The surface that this antibody covered on primosomal replication protein N from Alcaligenaceae was made up of a short, uncharged loop, the strands around it, the start of a helix and a second loop bearing positive charges. All structures and outcomes were computed rather than measured, with each effect judged by comparing predicted interfaces.

Target sequence: MFVNQVQLQARLLEVKPLRHTPAGLPALDLVLQHQSEIIEASHPRMIELIIHARILGETAMVMSGVALGSEVRVKGFLAQARKNSGRVILHIQSVQFPSNAVAMVHSTV

Starting antibody Fv: VH: QVQLPESGPRLVKPSETLSLTCSVSGESINNSFSGWTWIRQHPGKGLEWIGNILQRIFTNYSPSLKTRLTISIDTSKNQFYLRLNSATAADTAVYYCARQKVDILSADSDFTLMDVWGQGTTVTVSS VL: DIVMTQSPLSLPVTPGEPASISCRSSQSLLDSDGDNYLDWYLQKPGQSPQLLIYLGSNRFSGVPDRFSGSGSGTYFTLKISRVEAEDVGVYYCMQSIQFPHTFGQGTKVEIK

Backbone model:
Amino acid sequence: MFVNQVQLQARLLEVKPLRHTPAGLPALDLVLQHQSEIIEASHPRMIELIIHARILGETAMVMSGVALGSEVRVKGFLAQARKNSGRVILHIQSVQFPSNAVAMVHSTV
Amino acid sequence: QVQLPESGPRLVKPSETLSLTCSVSGESINNSFSGWTWIRQHPGKGLEWIGNILQRIFTNYSPSLKTRLTISIDTSKNQFYLRLNSATAADTAVYYCARQKVDILSADSDFTLMDVWGQGTTVTVSS
Amino acid sequence: DIVMTQSPLSLPVTPGEPASISCRSSQSLLDSDGDNYLDWYLQKPGQSPQLLIYLGSNRFSGVPDRFSGSGSGTYFTLKISRVEAEDVGVYYCMQSIQFPHTFGQGTKVEIK
Repeated sequence: MFVNQVQLQARLLEVKPLRHTPAGLPALDLVLQHQSEIIEASHPRMIELIIHARILGETAMVMSGVALGSEVRVKGFLAQARKNSGRVILHIQSVQFPSNAVAMVHSTV
Repeated sequence: QVQLPESGPRLVKPSETLSLTCSVSGESINNSFSGWTWIRQHPGKGLEWIGNILQRIFTNYSPSLKTRLTISIDTSKNQFYLRLNSATAADTAVYYCARQKVDILSADSDFTLMDVWGQGTTVTVSS
Repeated sequence: DIVMTQSPLSLPVTPGEPASISCRSSQSLLDSDGDNYLDWYLQKPGQSPQLLIYLGSNRFSGVPDRFSGSGSGTYFTLKISRVEAEDVGVYYCMQSIQFPHTFGQGTKVEIK
């Protein structure tokens, strides 16, 4: 069984209105902005990343009211945006706020 | 296979609460790939979707009923419930429960289909 | 709400002949992945509804191959290639792309 796990610290650049899947699960579409310095092959590199993300379930409802520009730490996995698409999005399973490290929200979908 | 038990009154007085139970047999109601749905059919009329419950907590209600409607689930009894407050004669119908099978199509979408239906129970709202 | 309109509302048939029922939606049922969220149900006399076709054209398990679904977007068709006596009842289309899920008015199929 292969591993598919991502952790990312980012700011909320865009939060679309809460929607529901055809089955009726709450769903939230986000755009995250990340910036960091990473050591690769012994060299520091500045990384800038804008990534589309999606949250399903209870966490989507919680996150729908969070202000743009808020800093979050997310855990999740990568998946294709559509069938046979080369584009990927981040599926968020849990969200942590740095100032609220004790309270962690998990997607159960 | 799934049978709708007769639970709750077949006759409901106007202004009272219409309450129904759907007992699920042959599988666990606590299934993340299933939704639990109520549908009704007025005398001589077509089908009307009422609402569902997913993952024990996510309810979706028909807008025309949402102010009076509660759908809930008890996983320990393997049952889900319909509660419709302030009943009127317009609520007279055959009520069906159904299993809504949920499947994932892509990262952006799922789909659902009602593959198992109860036998239906007739509720009359009358003095 | 998406309005689902069926035609005809009554369809007398002769056994052994084909039958066709149409369903139109007030909005497209086609999602961004190319799937059509349109299902067909049959309610035989005195029975609960049963699923026939899902996602526009997929036959549900156990449904005879004389039933077929086609169409896309806002116009869909259910065809019965050779009607049998057991096919009598009321046929409903239903959209599941958004809430509330909505049914057509029904098409009553009966033997002439």

Numbering runs sequentially along each chain. Antibody residues carry the label VH or VL, and unlabelled residues belong to the target.

At the start, the loop formed by Pro22, Ala23 and Gly24 lay between the two antibody chains and made backbone hydrogen bonds with both. VH CDR-H2 covered Leu25, Pro26 and the helix at Glu58 and Met61. VH CDR-H3 reached Thr21 and Arg54, while VL CDR-L1 faced Arg82 and Lys83 in the second loop.

The first trial combined VL Ser32Lys and VL Phe99Leu, and predicted affinity increased. In CDR-L1, the longer lysine rested against Arg82, which the serine had only grazed, although this brought two positive charges together. In CDR-L3, leucine made lighter contact with Ala23 and Gly24 than the aromatic ring had, and VH Gln100 and VL His101 lost their hydrogen bonds to the loop. These contacts did not readily explain the gain. Both mutations were carried forward.

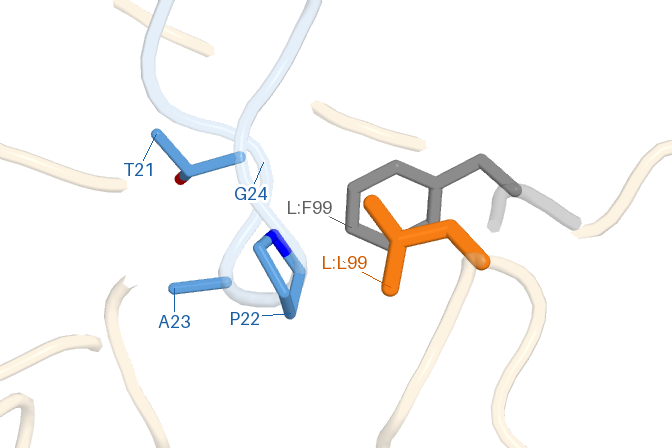
VL Phe99Leu beside Thr21, Pro22, Ala23 and Gly24, with the old side chain gray, the new one orange and target residues blue. Throughout, dashed lines are the polar contacts of just the one model drawn; only those that persist from model to model count as bonds in the text.

With VH Leu54Asp and VL Leu99Ile, the design ranked far lower, and the model could not place it reliably on the target. VH Leu54, in CDR-H2, had lain against Ala23, Gly24 and Leu25. A carboxylate would be costly to bury on such a nonpolar patch, which made it a likelier cause than the conservative VL change. Neither mutation was kept.

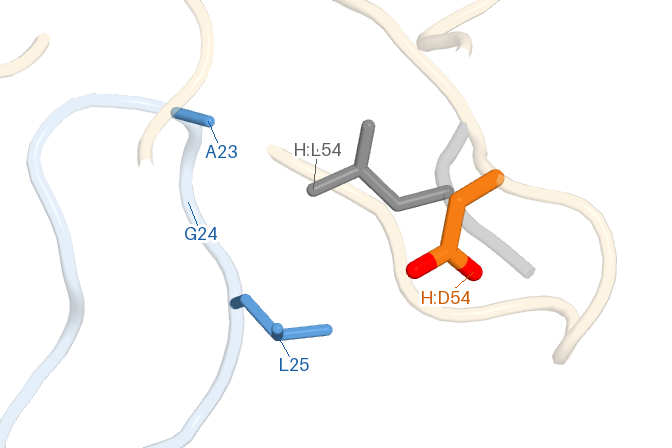
VH Leu54Asp near Ala23, Gly24 and Leu25, with the variant laid onto the earlier design's pose.

VL Ser96Gly and VL Ile97Val left predicted affinity essentially unchanged. Both CDR-L3 positions brushed Pro22 before and after being shortened, and VH Thr112 gained a contact with that proline. The trimmed atoms seemed to contribute little, and the best design so far stood.

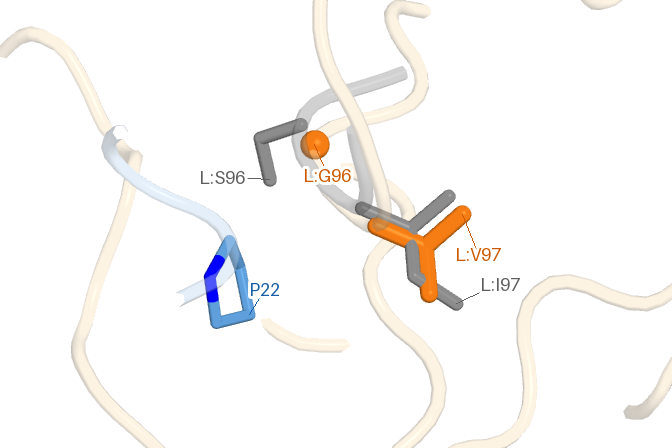
VL Ser96Gly and VL Ile97Val next to Pro22.

The next trial paired VH Leu113Tyr with VL Tyr37Leu, and the variant outperformed the best design so far in silico. VH position 113, in CDR-H3, had no consistent target contact with either side chain. At VL position 37, leucine took over the tyrosine's contact with Pro22, a reasonable role for an aliphatic group facing a nonpolar ring. Elsewhere, VH Ile104 gained contact with Leu56, and VL Asp33 settled against Lys83 and hydrogen-bonded to its backbone. The benefit may therefore have come from small shifts in the binding loops. Both mutations were retained.

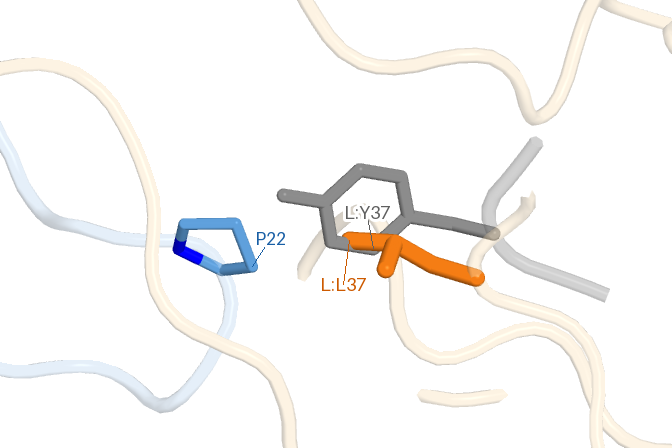
VL Tyr37Leu beside Pro22.

VH Leu54Ile together with VL Ser96Trp was predicted to bind more weakly. Isoleucine is as hydrophobic as leucine but branches closer to the backbone, and it only skimmed Ala23 and Leu25. The tryptophan, despite its size, remained in marginal contact with Pro22. Some interactions appeared, including a salt bridge from VH Asp108 to Arg54, but VH Ile57 lost Glu58 and VH Ile104 lost Leu56. The result suggested that shape mattered at VH position 54 as well as hydrophobicity, and the pair was dropped.

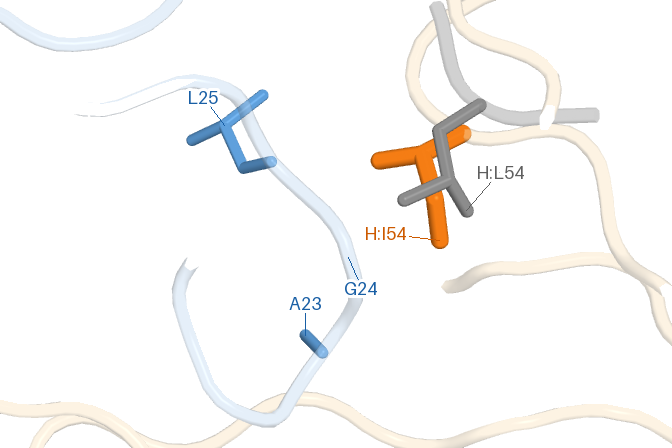
VH Leu54Ile facing Ala23, Gly24 and Leu25.

For VH Leu54Tyr with VH Ser109Asp, the predicted effect was strongly negative. No dependable binding geometry emerged, so the new contacts could not be read. The tyrosine may have been too bulky for the leucine's place on the loop, but this trial alone could not exclude harm from the new charge in CDR-H3, where the serine had grazed Pro22. The variant was discarded.

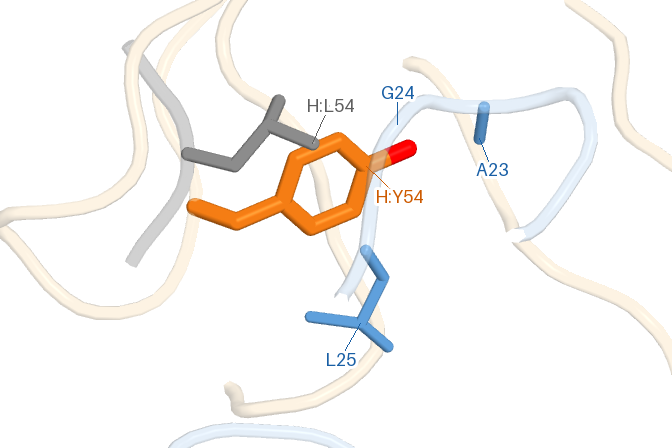
VH Leu54Tyr near Ala23, Gly24 and Leu25.

Predicted affinity fell sharply with VH Asn60Ser and VL Asp35Asn. The asparagine in CDR-H2 had lain against Gly24 and hydrogen-bonded to its backbone, whereas the shorter serine scarcely reached it. In CDR-L1, replacing the carboxylate with a neutral amide abolished the salt bridge to Lys83. Two polar anchors thus disappeared at once, and their shares of the loss could not be separated. Neither change was adopted.

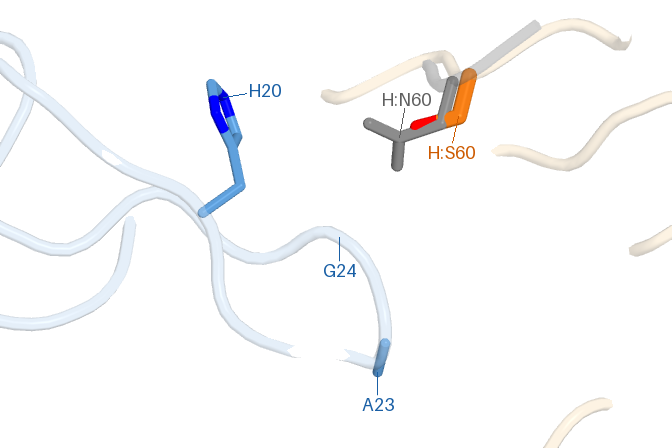
VH Asn60Ser with His20, Ala23 and Gly24.

A design carrying VH Asp103Tyr and VH Ser109Asp ranked about level with the best design so far. VH position 103 stayed clear of the target, while VH Asp109 formed a salt bridge with Arg19. That gain may have been offset at VH Ala107, which picked up Arg82 but lost its backbone hydrogen bond to Arg19 and its contact with Arg54. The pair was not kept, but the tolerance of VH Asp109 here pointed to VH Leu54Tyr as the cause of the earlier large drop.

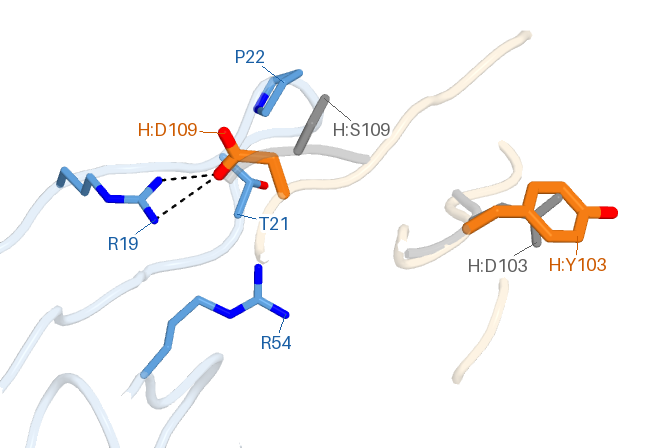
VH Ser109Asp and VH Asp103Tyr, shown with Arg19, Thr21, Pro22 and Arg54.

The combination of VL Asp35Trp and VL Leu99Ser underperformed in silico. The uncharged indole made only glancing contact with Lys83 in place of the salt bridge. The small serine still brushed Pro22 but no longer reached Ala23 or Gly24. Either loss could have mattered, although a second decline on replacing VL Asp35 supported a role for its charge. Both mutations were set aside.

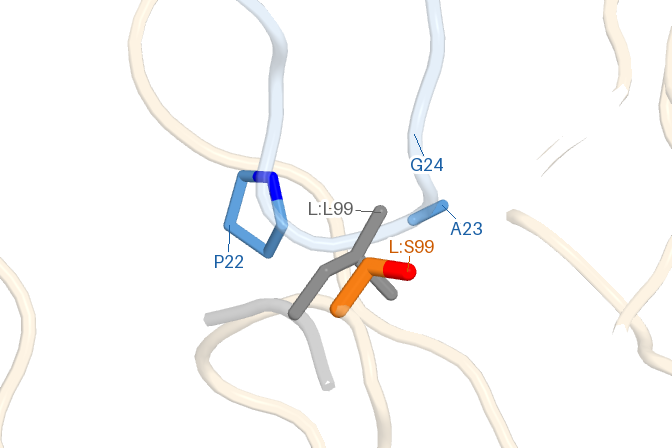
VL Leu99Ser near Pro22, Ala23 and Gly24.

VH Ser32Asn, VH Leu54Tyr and VH Ser109Asp together were predicted to bind much more weakly. Once more the antibody could not be positioned with confidence. VH Ser32, in CDR-H1, had made no regular target contact, and exchanging it did not rescue the other two mutations. The tyrosine remained the main suspect, and none of the three was retained.

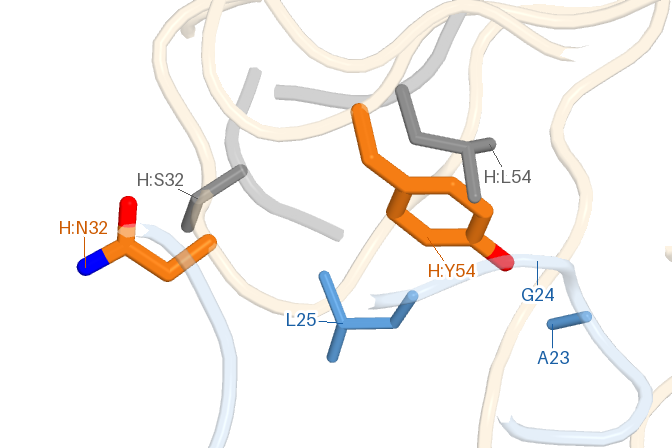
VH Leu54Tyr and VH Ser32Asn, shown with Ala23, Gly24 and Leu25.

Introducing VH Leu54Phe and VL His101Tyr caused a large decrease in predicted affinity. The phenylalanine kept contact with Leu25 but gave up Ala23 and Gly24. In CDR-L3, the tyrosine hydrogen-bonded to the backbone of Pro22 and Ala23, which the histidine had only grazed. However, VH Asn52 and VH Asn60 lost their own hydrogen bonds to the loop, and VH Gln55 lost Leu25. One or both of the larger rings had probably disturbed the seating of the loop against CDR-H2. The pair was rejected.

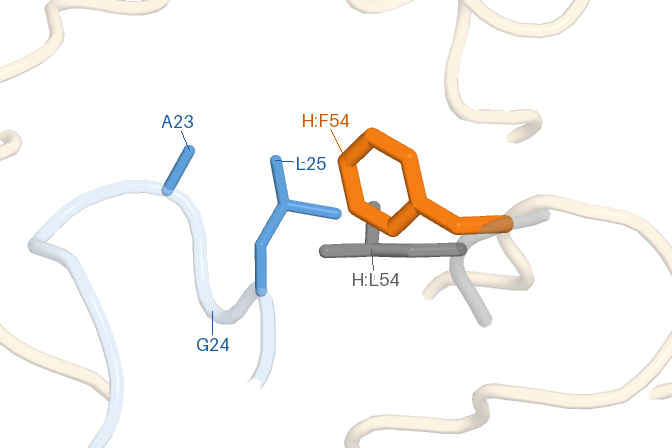
VH Leu54Phe beside Ala23, Gly24 and Leu25.

The triple mutant VH Asn52Phe, VH Leu54His and VH Gln55Asn ranked well below the best design so far, by a wide margin. It gave no trustworthy model of the complex. Phenylalanine could not reproduce the side-chain hydrogen bond from VH Asn52 to Ala23, histidine put a polar ring on the nonpolar patch, and asparagine shortened a side chain that had touched Leu25. Any of these CDR-H2 changes could have contributed, and none went forward.

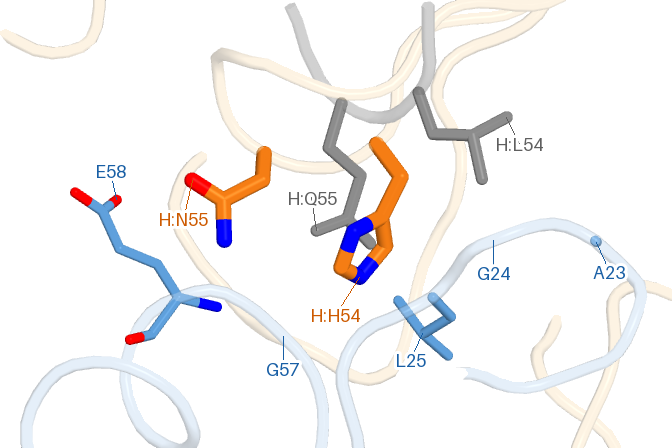
VH Leu54His and VH Gln55Asn with Ala23, Gly24, Leu25, Gly57 and Glu58.

VH Asn60Asp and VH Ser109Thr had a negative predicted effect. Threonine made fuller contact with Pro22, but the aspartate lost the hydrogen bond to Gly24. Aspartate resembles asparagine in shape yet lacks its amide donor, so it would be a poor partner for a backbone carbonyl. VH Asn52 and VH Leu54 also lost their interactions with Ala23. As with serine at VH position 60, the decline accompanied a looser hold on the loop, and the mutations were left out.

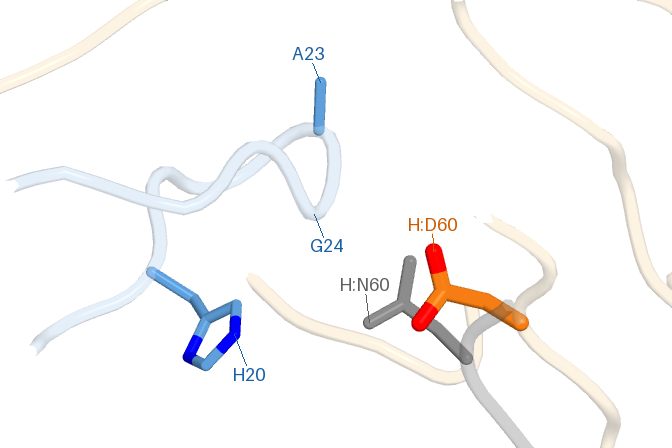
VH Asn60Asp near His20, Ala23 and Gly24.

With VH Ser32Asn, VH Ser34Asn and VH Asp103Tyr, the antibody was predicted to bind more tightly. None of these positions, two in CDR-H1 and one in CDR-H3, contacted the target consistently before or after mutation. Direct contacts therefore offered no explanation, though an effect on the conformation of the binding loops was possible. All three were carried forward.

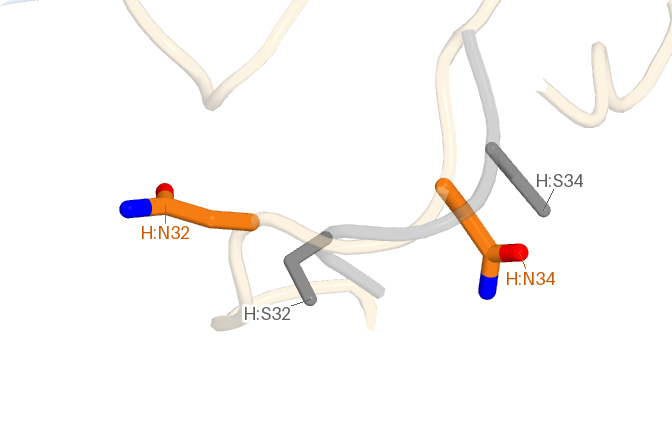
VH Ser32Asn and VH Ser34Asn, with no target residue close enough to be drawn.

VH Asp108Glu with VL Leu37Phe made no appreciable difference to predicted affinity. VH Asp108 had by now formed a salt bridge with Arg19 while lying close to the like-charged Asp29. The glutamate showed neither interaction and instead made a backbone hydrogen bond to Arg19, so an attraction and a repulsion may have been lost together. Phenylalanine covered Pro22 as leucine had, and VH Ser109 gained contact with that proline. The best design so far was unchanged.

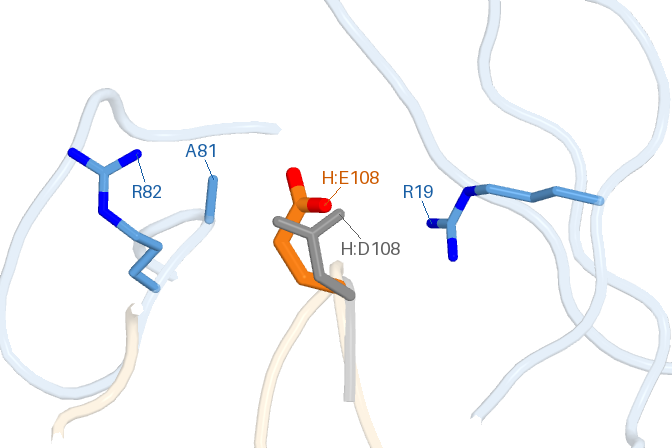
VH Asp108Glu with Arg19, Ala81 and Arg82.

The best design overall combined VH Ser32Asn, Ser34Asn, Asp103Tyr and Leu113Tyr with VL Ser32Lys, Tyr37Leu and Phe99Leu. It ranked far higher than the starting antibody, and its interface was predicted with moderate confidence.

Final antibody Fv: VH: QVQLPESGPRLVKPSETLSLTCSVSGESINNNFNGWTWIRQHPGKGLEWIGNILQRIFTNYSPSLKTRLTISIDTSKNQFYLRLNSATAADTAVYYCARQKVYILSADSDFTYMDVWGQGTTVTVSS VL: DIVMTQSPLSLPVTPGEPASISCRSSQSLLDKDGDNLLDWYLQKPGQSPQLLIYLGSNRFSGVPDRFSGSGSGTYFTLKISRVEAEDVGVYYCMQSIQLPHTFGQGTKVEIK

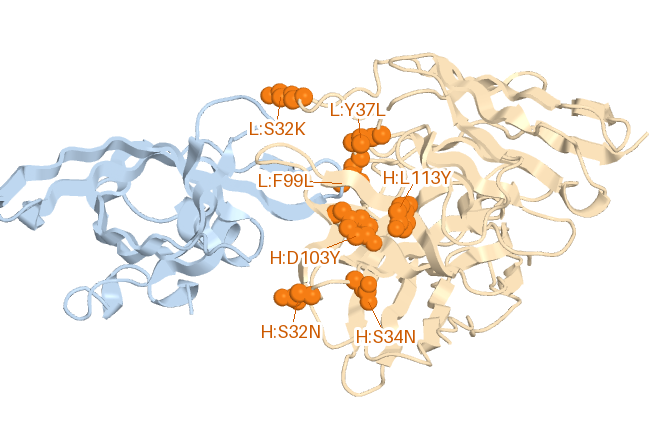
The whole final complex, with the target pale blue, the antibody pale orange and side chains that differ from the start as orange spheres.

Because mutations were always tested in groups, the preferences of single positions remained inferences. The predictions favored a binder that held the stretch from Thr21 to Leu25 with closely fitting nonpolar groups and hydrogen bonds to its backbone. Leucine at VH 54 and asparagines at VH 52 and VH 60 served this purpose, alongside the unvaried VH Asp110. Around this core, VH Phe58 covered Pro26 and the helix, VH Ile104 met Leu56, and VL Asp35 supplied a negative charge for Lys83. Pro22 accepted either an aliphatic or an aromatic partner at VL 37, while an added salt bridge to Arg19 came with no net gain. The changes to avoid, according to the predictions, were charged, aromatic or beta-branched replacements at VH 54, loss of the amide at VH 60, and loss of the carboxylate at VL 35. The designs that ranked higher left these anchors intact and changed the residues around them.